Substitutions in a nanobody against a thioredoxin family protein

The target was a thioredoxin family protein from Bacillaceae: MRKLSLDHIEETVQKQTYAALYLFTPLCGTCLVAGKMVDVTEKLFPQVAFIKADLNYIPAIADRYAVESVPCMLLFHTGRLVNKIYAFQSVPYLHEELNHLIRADSI

The starting nanobody, numbered sequentially along its chain, was: QWQLVESGGGLVQAGGSLRLSCTASGFTLSTWTVGWYRQTAGNEREWVAFITDYGGADYADSVKGRFTISRDNAKNTVYLQMNSLKPEDTAVYYCAAISVETGRLSWGQGTPVTVSS

The two are predicted to dock like this:
């Protein structure tokens, strides 16, 4: 993933009920570990649109959502930012956070 | 106080050159990826170039062949050499750094560049 269009990210976030935007940089050790957890979590949540993007190419996202570090995952419900995750911890942790995202509609 | 400070901006005629500097204080850039970004009024910041901690560089298509990014770790500084400047290059130029060790992001405050016809 070299460059990702800001327009593509915005389209996905606005059009999908649930979206997760994973922000990383290449060669960041913590991003490698977090990315593997995100890859596993993605398979468990087919109803969530996952986008993975190199923050170096998309500075507007860092500015718009006040991203202070990578790795970072932004969770969106119907185009609205509802959670910003910096500490990925574990797959069970991410699973709980994504359950919370999709269960907000059911409650 | 962790700071990135840009310098070297100014007014230059089309076809001219400028060299921008981005110097860190309070932290060491040698383990950081550093990029240059630019912004015109009413628009979001756009990526120009970045250089990794090991010296690998990448450039936006609009500046390839005209701009060169480099680093001097002894001076804790990253440079953007801008040649063959065009009026379209007029913007506020920002540097930003991302730590490869911690992922922390730091922005400079910007240096204006104006390219006149």
């Amino acid at each position: 993933m070299r460059k990702l269009s800001l327009d593509h990210i915005e389209e996905t976030v606005q059009k999908q009920t649930y979206a997760a935007l994973y922000l990383f940089t290449p060669l960041c050790g913590t991003c490698l570990v977090a990315g593997k957890m995100v890859d596993v979590t993605e398979k468990l949540f087919p109803q969530v649109a996952f986008i993975k993007a190199d923050l170096n190419y998309i500075p507007a996202i860092a500015d718009r959502y006040a991203v202070e570090s990578v790795p970072c995952m932004l969770l969106f419900h119907t185009g609205r930012l509802v959670n910003k995750i910096y500490a990925f911890q574990s797959v069970p942790y991410l699973h709980e956070e994504l359950n919370h995202l999709i269960r907000a509609d059911s409650i | 106080q962790w700071q990135l400070v840009e310098s070297g901006g100014g007014l230059v005629q089309a076809g001219g050159s400028l060299r921008l500097s981005c110097t860190a204080s309070g932290f060491t850039l040698s383990t950081w990826t550093v990029g240059w970004y630019r912004q015109t009024a009413g628009n979001e910041r756009e990526w120009v170039a970045f250089i990794t901690d090991y010296g690998g560089a990448d450039y936006a298509d609009s500046v390839k062949g005209r701009f060169t990014i480099s680093r001097d770790n002894a001076k804790n500084t990253v440079y953007l050499q801008m040649n063959s400047l065009k009026p379209e290059d007029t913007a506020v130029y920002y540097c930003a750094a991302i730590s490869v060790e911690t992922g922390r992001l730091s922005w400079g405050q910007g240096t204006p560049v104006t390219v006149s016809s």

All structures and effects here were computed, not measured, and may not reflect real binding.

1. The first step was p.Gly103Leu in the binder's CDR3, where glycine made a backbone-to-backbone hydrogen bond with target Val70. Once leucine was introduced, the nanobody became a far weaker predicted binder, and the starting design remained the parent. The variant could not be placed reliably on the target. Backbone pairing brings two chains close together, so there was probably little room for a side chain.

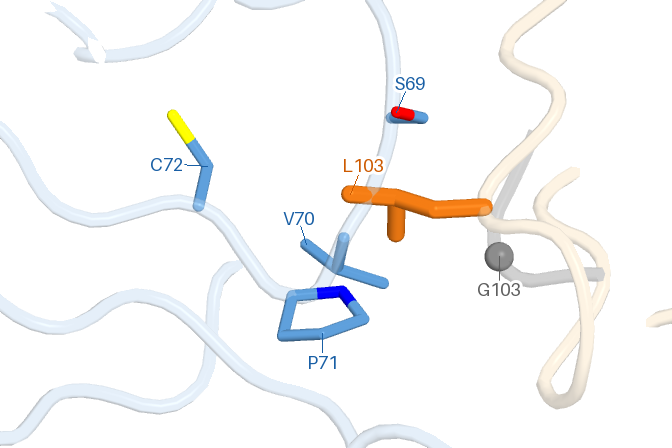
The p.Gly103Leu substitution, with the old residue gray, the new one orange, and target Ser69, Val70, Pro71 and Cys72 blue. Here and below, any dashes link polar atoms that lie close in one sampled model; the text follows the consensus of the predictions, so the two can differ.

2. In CDR2, p.Asp53Ile replaced an aspartate that had no consistent target contact. Edited this way, the binder was expected to bind more strongly, and it became the parent. Ile53 rested against target Leu27, which plausibly suited a hydrocarbon better than a carboxylate. Elsewhere, binder Arg45 gained a salt bridge to target Asp63, while binder Trp47 lost its packing with target Pro59.

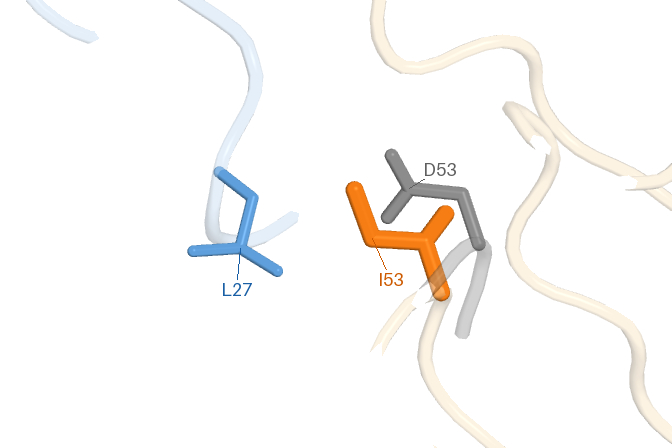
The p.Asp53Ile substitution beside target Leu27.

3. The set p.Tyr59Arg/p.Gly103Leu/p.Leu105Trp changed a tyrosine that grazed target Lys3 and the residues paired with the backbone of target Val70 and Glu68. Swapped into the parent, it severely impaired modelled binding. No dependable binding mode emerged. Leu103 had been damaging alone, so this step said little about the other two substitutions.

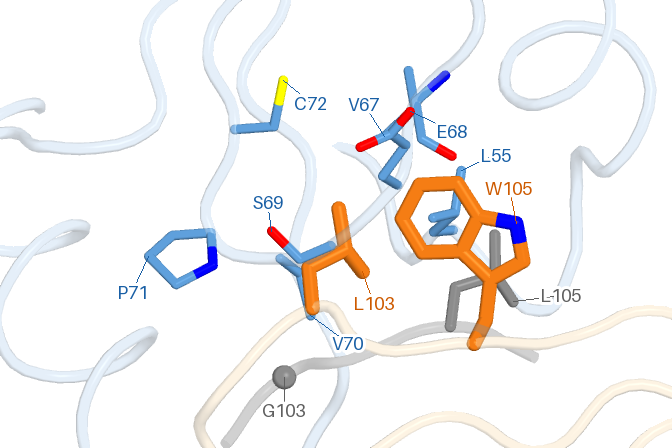
The p.Gly103Leu/p.Leu105Trp pair overlaid on the parent's pose, with target Leu55 and Val67 through Cys72.

4. Before p.Thr33Leu/p.Thr52Asp/p.Tyr54Lys, Thr33 in CDR1 brushed target Thr25 and Asn56, while in CDR2 Thr52 skimmed target Leu27 and Tyr54 lay against it. The combination seemed to diminish predicted affinity and was dropped. Leu33 packed against target Thr25 and Asp52 stayed marginal, but Lys54 had no steady partner, and binder Asp58 lost its packing with target Tyr57. Those losses may have outweighed the gain.

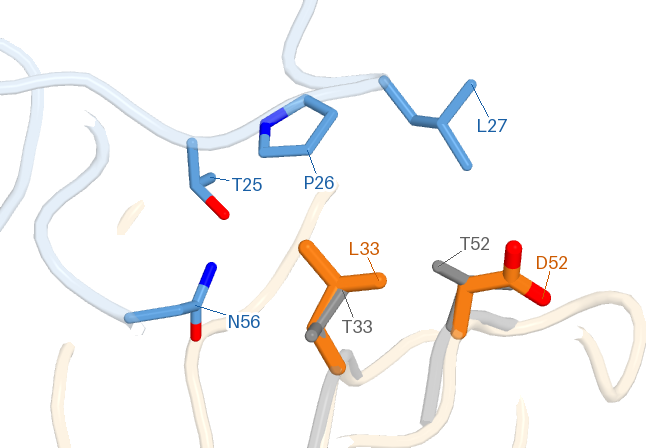
The p.Thr33Leu/p.Thr52Asp pair near target Thr25, Pro26, Leu27 and Asn56.

5. The substitution p.Thr102Met altered a CDR3 residue that only just reached target Val70. According to the prediction, it made the binder much worse at holding the target, so threonine stayed. The variant had no trustworthy pose, and the faint original contact did not explain so large an effect.

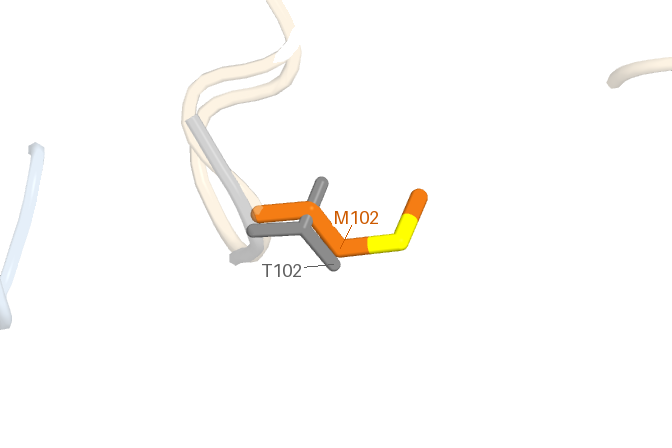
The p.Thr102Met substitution, with no target residue near enough to draw.

6. Also in CDR3, p.Arg104Leu/p.Leu105Asp replaced an arginine lightly touching target Glu68 and Ser69 and a leucine whose backbone bonded to that of Glu68. The computed verdict was a greatly impaired binder, and the parent stood. The complex could not be modelled with confidence. Asp105 may have been unwelcome beside the acidic Glu68, but neither change was tested alone.

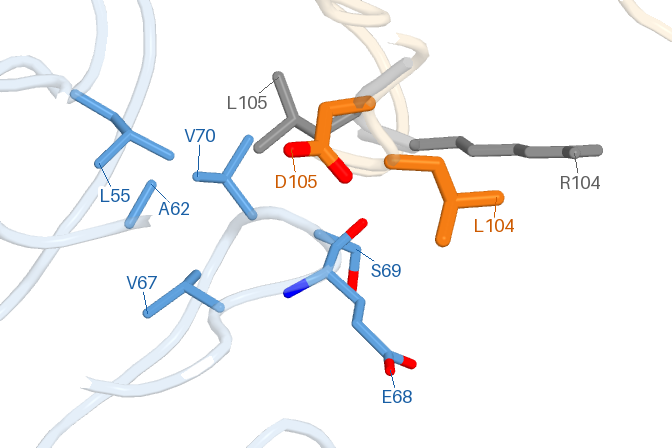
The p.Arg104Leu/p.Leu105Asp pair overlaid on the parent's pose, with target Leu55, Ala62 and Val67 through Val70.

7. The set p.Phe50Leu/p.Tyr54Asp/p.Val100Ser changed Phe50, which lay against target Asn56 and Tyr57, and two residues that leaned on target Leu27. With these introduced, the nanobody became a tighter predicted binder and the new parent. Leu50 kept both partners, suggesting that an aromatic ring was unnecessary there. Binder Asp54 only grazed Leu27, and Ser100 skimmed target Leu27, Cys28 and Gly29. These lighter contacts did not account for the gain.

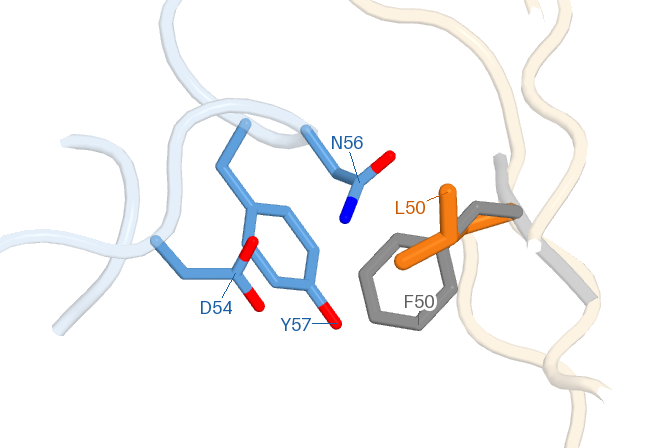
The p.Phe50Leu substitution with the target's Asp54, Asn56 and Tyr57.

8. In p.Thr33Asp/p.Ile53Val, the outgoing threonine brushed target Thr25 and Asn56, and the isoleucine sat against target Leu27. So edited, the binder was expected to bind more strongly, and both changes were carried forward. Asp33 formed a hydrogen bond to Asn56. Val53 eased away from Leu27, while binder Asp54 settled against it. The new hydrogen bond was a plausible contributor, although its effect was not isolated.

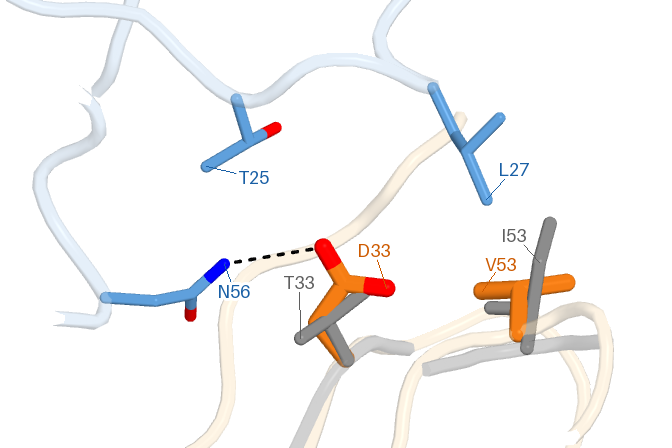
The p.Thr33Asp/p.Ile53Val pair with target Thr25, Leu27 and Asn56.

9. The set p.Asp33Asn/p.Val53Phe/p.Asp58Gln revisited those two positions and added Asp58, which had a salt bridge to target Lys3 and both hydrogen-bonded to and packed against target Tyr57. Placed in the parent, it sharply impaired predicted binding and was not kept. Asn33 bonded to target Thr25 and the Pro26 backbone instead of Asn56, Phe53 lay against target Leu27, and Gln58 merely grazed Tyr57. The new contacts apparently could not make up for those of the two aspartates.

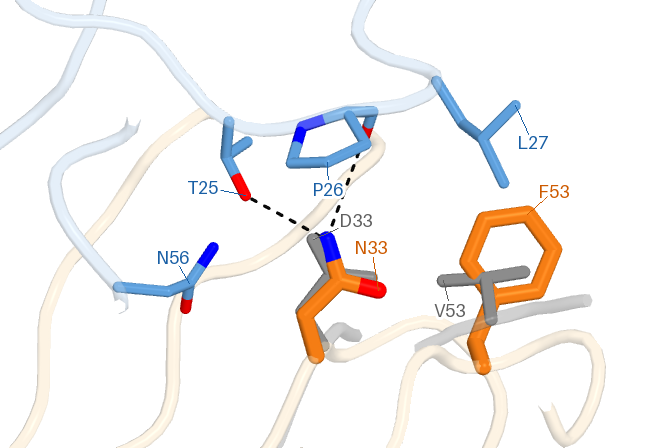
The p.Asp33Asn/p.Val53Phe pair with target Thr25, Pro26, Leu27 and Asn56.

10. Next, p.Asp58Ile/p.Thr102Leu/p.Leu105Phe replaced the partner of target Lys3 and Tyr57, the threonine near target Val70, and the backbone partner of target Glu68. It appeared to diminish computed affinity greatly, leaving the parent in place. No reliable pose was found. Isoleucine cannot reproduce aspartate's polar bonds, and the larger CDR3 residues may have disturbed the backbone pairing.

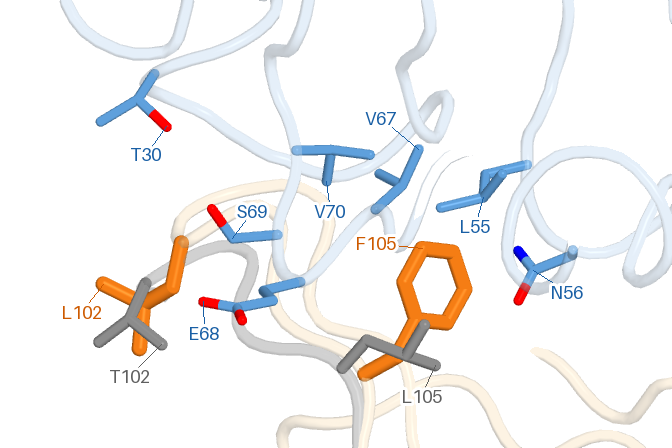
The p.Thr102Leu/p.Leu105Phe pair overlaid on the parent's pose, with target Thr30, Leu55, Asn56 and Val67 through Val70.

11. Ahead of p.Asp33Leu/p.Leu50Gln/p.Gly103Gln, Asp33 bonded to target Asn56, Leu50 contacted target Asn56 and Tyr57, and Gly103 paired with target Val70. In the prediction, the variant was far worse at holding the target and was set aside. Its position on the target was uncertain. A side chain at 103 may have been enough to cause this, though Leu33 also lacked aspartate's hydrogen-bonding group.

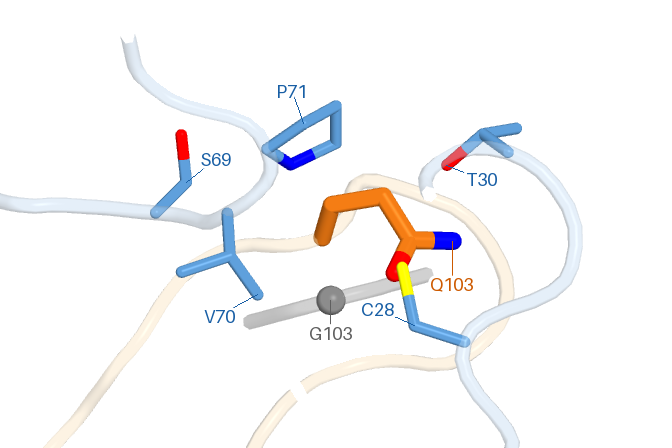
The p.Gly103Gln substitution with target Cys28, Thr30, Ser69, Val70 and Pro71.

12. The substitution p.Gly103Met changed only the glycine paired with target Val70. The modelled verdict was a heavily impaired binder, so glycine stayed. Met103 lay against target Glu68 and Ser69 without the Val70 bond. Binder Asp33 lost its bond to target Asn56, and Val53 replaced binder Asp54 against target Leu27. Changes across all three CDRs suggested that the binder had shifted to accommodate methionine.

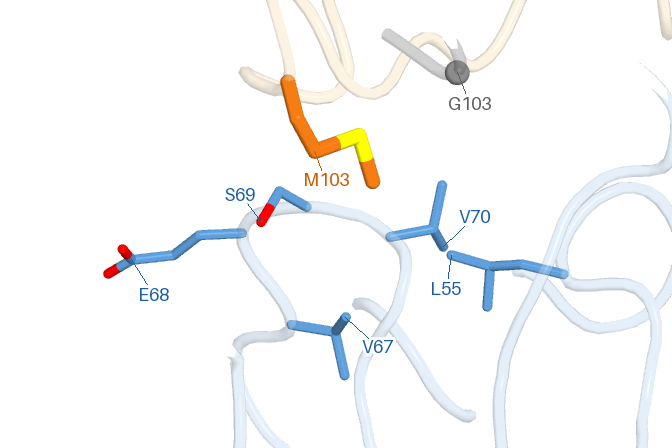
The p.Gly103Met substitution, with the parent overlaid on the variant's pose beside target Leu55 and Val67 through Val70.

13. The pair p.Asp54Leu/p.Arg104Gly removed an aspartate resting on target Leu27 and an arginine skimming target Glu68 and Ser69. Once both were in, the nanobody became a weaker predicted binder, and the parent was retained. The new residues made the same contacts as the old, leaving the decline unexplained. Glycine might have made CDR3 more flexible.

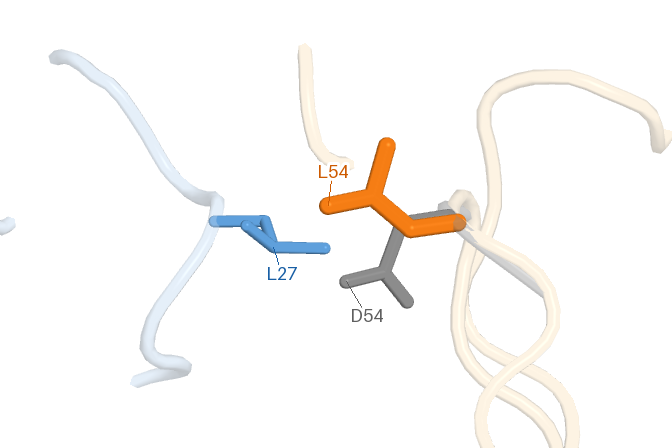
The p.Asp54Leu substitution beside target Leu27.

14. The set p.Leu50Gly/p.Tyr59Gly/p.Ile98Leu altered the leucine against target Asn56 and Tyr57, the tyrosine grazing target Lys3, and a CDR3 isoleucine nestled among target Thr25, Leu55 and Asn56. The edited binder was expected to bind much less strongly and was discarded. It had no well-defined placement. The glycines probably removed packing and loosened CDR2, obscuring any effect of Leu98.

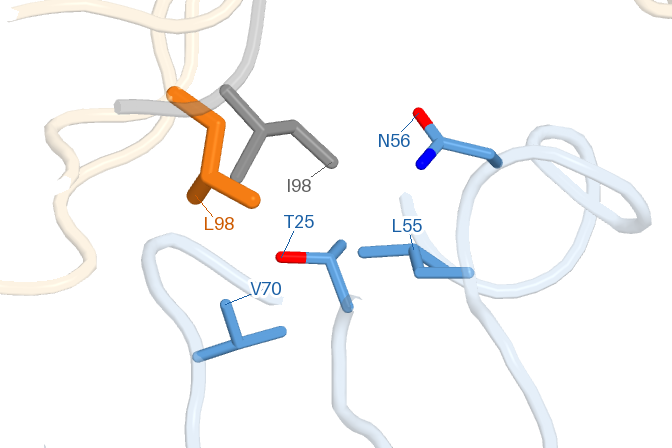
The p.Ile98Leu substitution with target Thr25, Leu55, Asn56 and Val70.

15. The pair p.Gly103Val/p.Leu105Phe replaced the backbone partners of target Val70 and Glu68. Swapped into the parent, it badly impaired computed binding and was not adopted. Val103 now bonded to the Glu68 backbone and contacted target Leu55 and Val67 through Val70, while Phe105 lay against target Leu55, Pro59 and Ala62. Binder Trp107 gained a hydrogen bond to target Asp63, and Asp33 and Val53 leaned on target Leu27. However, Asp33 lost its bond to target Asn56, and binder Tyr37 and Arg45 lost packing with target Asn56 and Pro59, respectively. CDR3 seemed to have slipped out of register, at a cost the added packing did not repay.

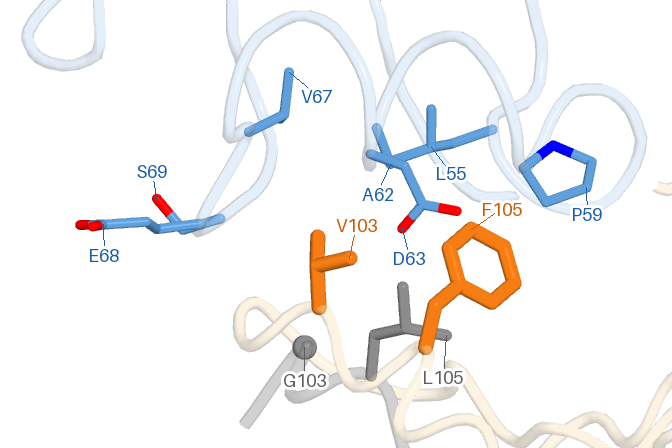
The p.Gly103Val/p.Leu105Phe pair, with the parent overlaid on the variant's pose beside target Leu55, Pro59, Ala62, Asp63 and Val67 through Ser69.

16. The set p.Gly56Lys/p.Ile98Ala/p.Ser100Leu changed a CDR2 glycine with no steady contact, the isoleucine among target Thr25, Leu55 and Asn56, and the serine skimming target Leu27 through Gly29. The prediction made this binder far worse at holding the target, and the parent stood. Lys56 found no partner, and Ala98 scarcely reached Thr25 and Asn56. Leu100 took over from binder Asp54 against Leu27, and binder Leu105 gained packing with target Leu55, Val67 and Glu68. A gap left by alanine was a plausible cause, though not separable from the other changes.

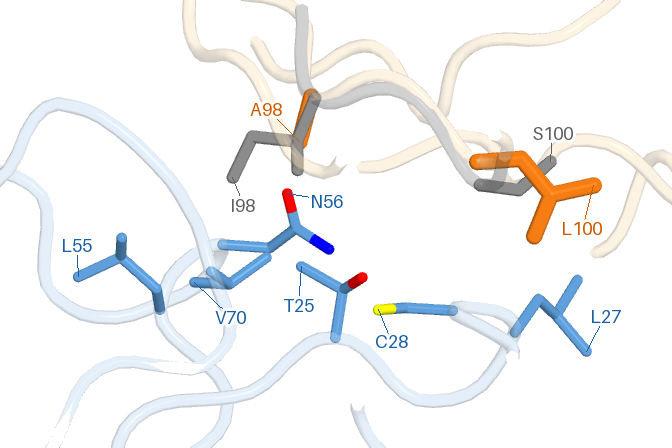
The p.Ile98Ala/p.Ser100Leu pair with target Thr25, Leu27, Cys28, Leu55, Asn56 and Val70.

The best design came from step 8 and carried p.Thr33Asp/p.Phe50Leu/p.Asp53Val/p.Tyr54Asp/p.Val100Ser. It had a confidently modelled interface and was predicted to be far better than the start: QWQLVESGGGLVQAGGSLRLSCTASGFTLSTWDVGWYRQTAGNEREWVALITVDGGADYADSVKGRFTISRDNAKNTVYLQMNSLKPEDTAVYYCAAISSETGRLSWGQGTPVTVSS

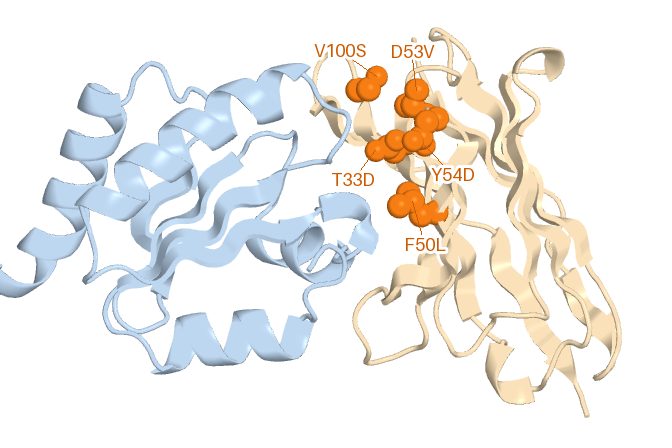
The final complex, with the target pale blue, the binder pale orange and side chains that differ from the start as orange spheres.

For this target, the predictions favored a CDR3 whose positions 103 and 105 paired with the backbone of target Val70 and Glu68. Glycine at 103 was the clearest preference, and threonine at 102 was also worth keeping. The support for Leu105, and for Ile98 against target Thr25, Leu55 and Asn56, came only from combined substitutions.

With that same caveat, they favored aspartate at binder 33 for target Asn56, aspartate at 58 for target Lys3 and Tyr57, and leucine at 50 against Asn56 and Tyr57. Near target Leu27, a branched hydrophobic residue suited position 53, alongside small polar residues at 54 and 100. The unvaried framework supplied Tyr37, Arg45 and Trp107 around target Pro59, Trp47 against Lys3 and Tyr57, and salt bridges from Glu44 and Arg45 to target Arg64 and Asp63. The predictions argued against adding bulk at 102 or 103, stripping side chains from 50 or 98, and trading defined polar bonds for extra hydrophobic contact.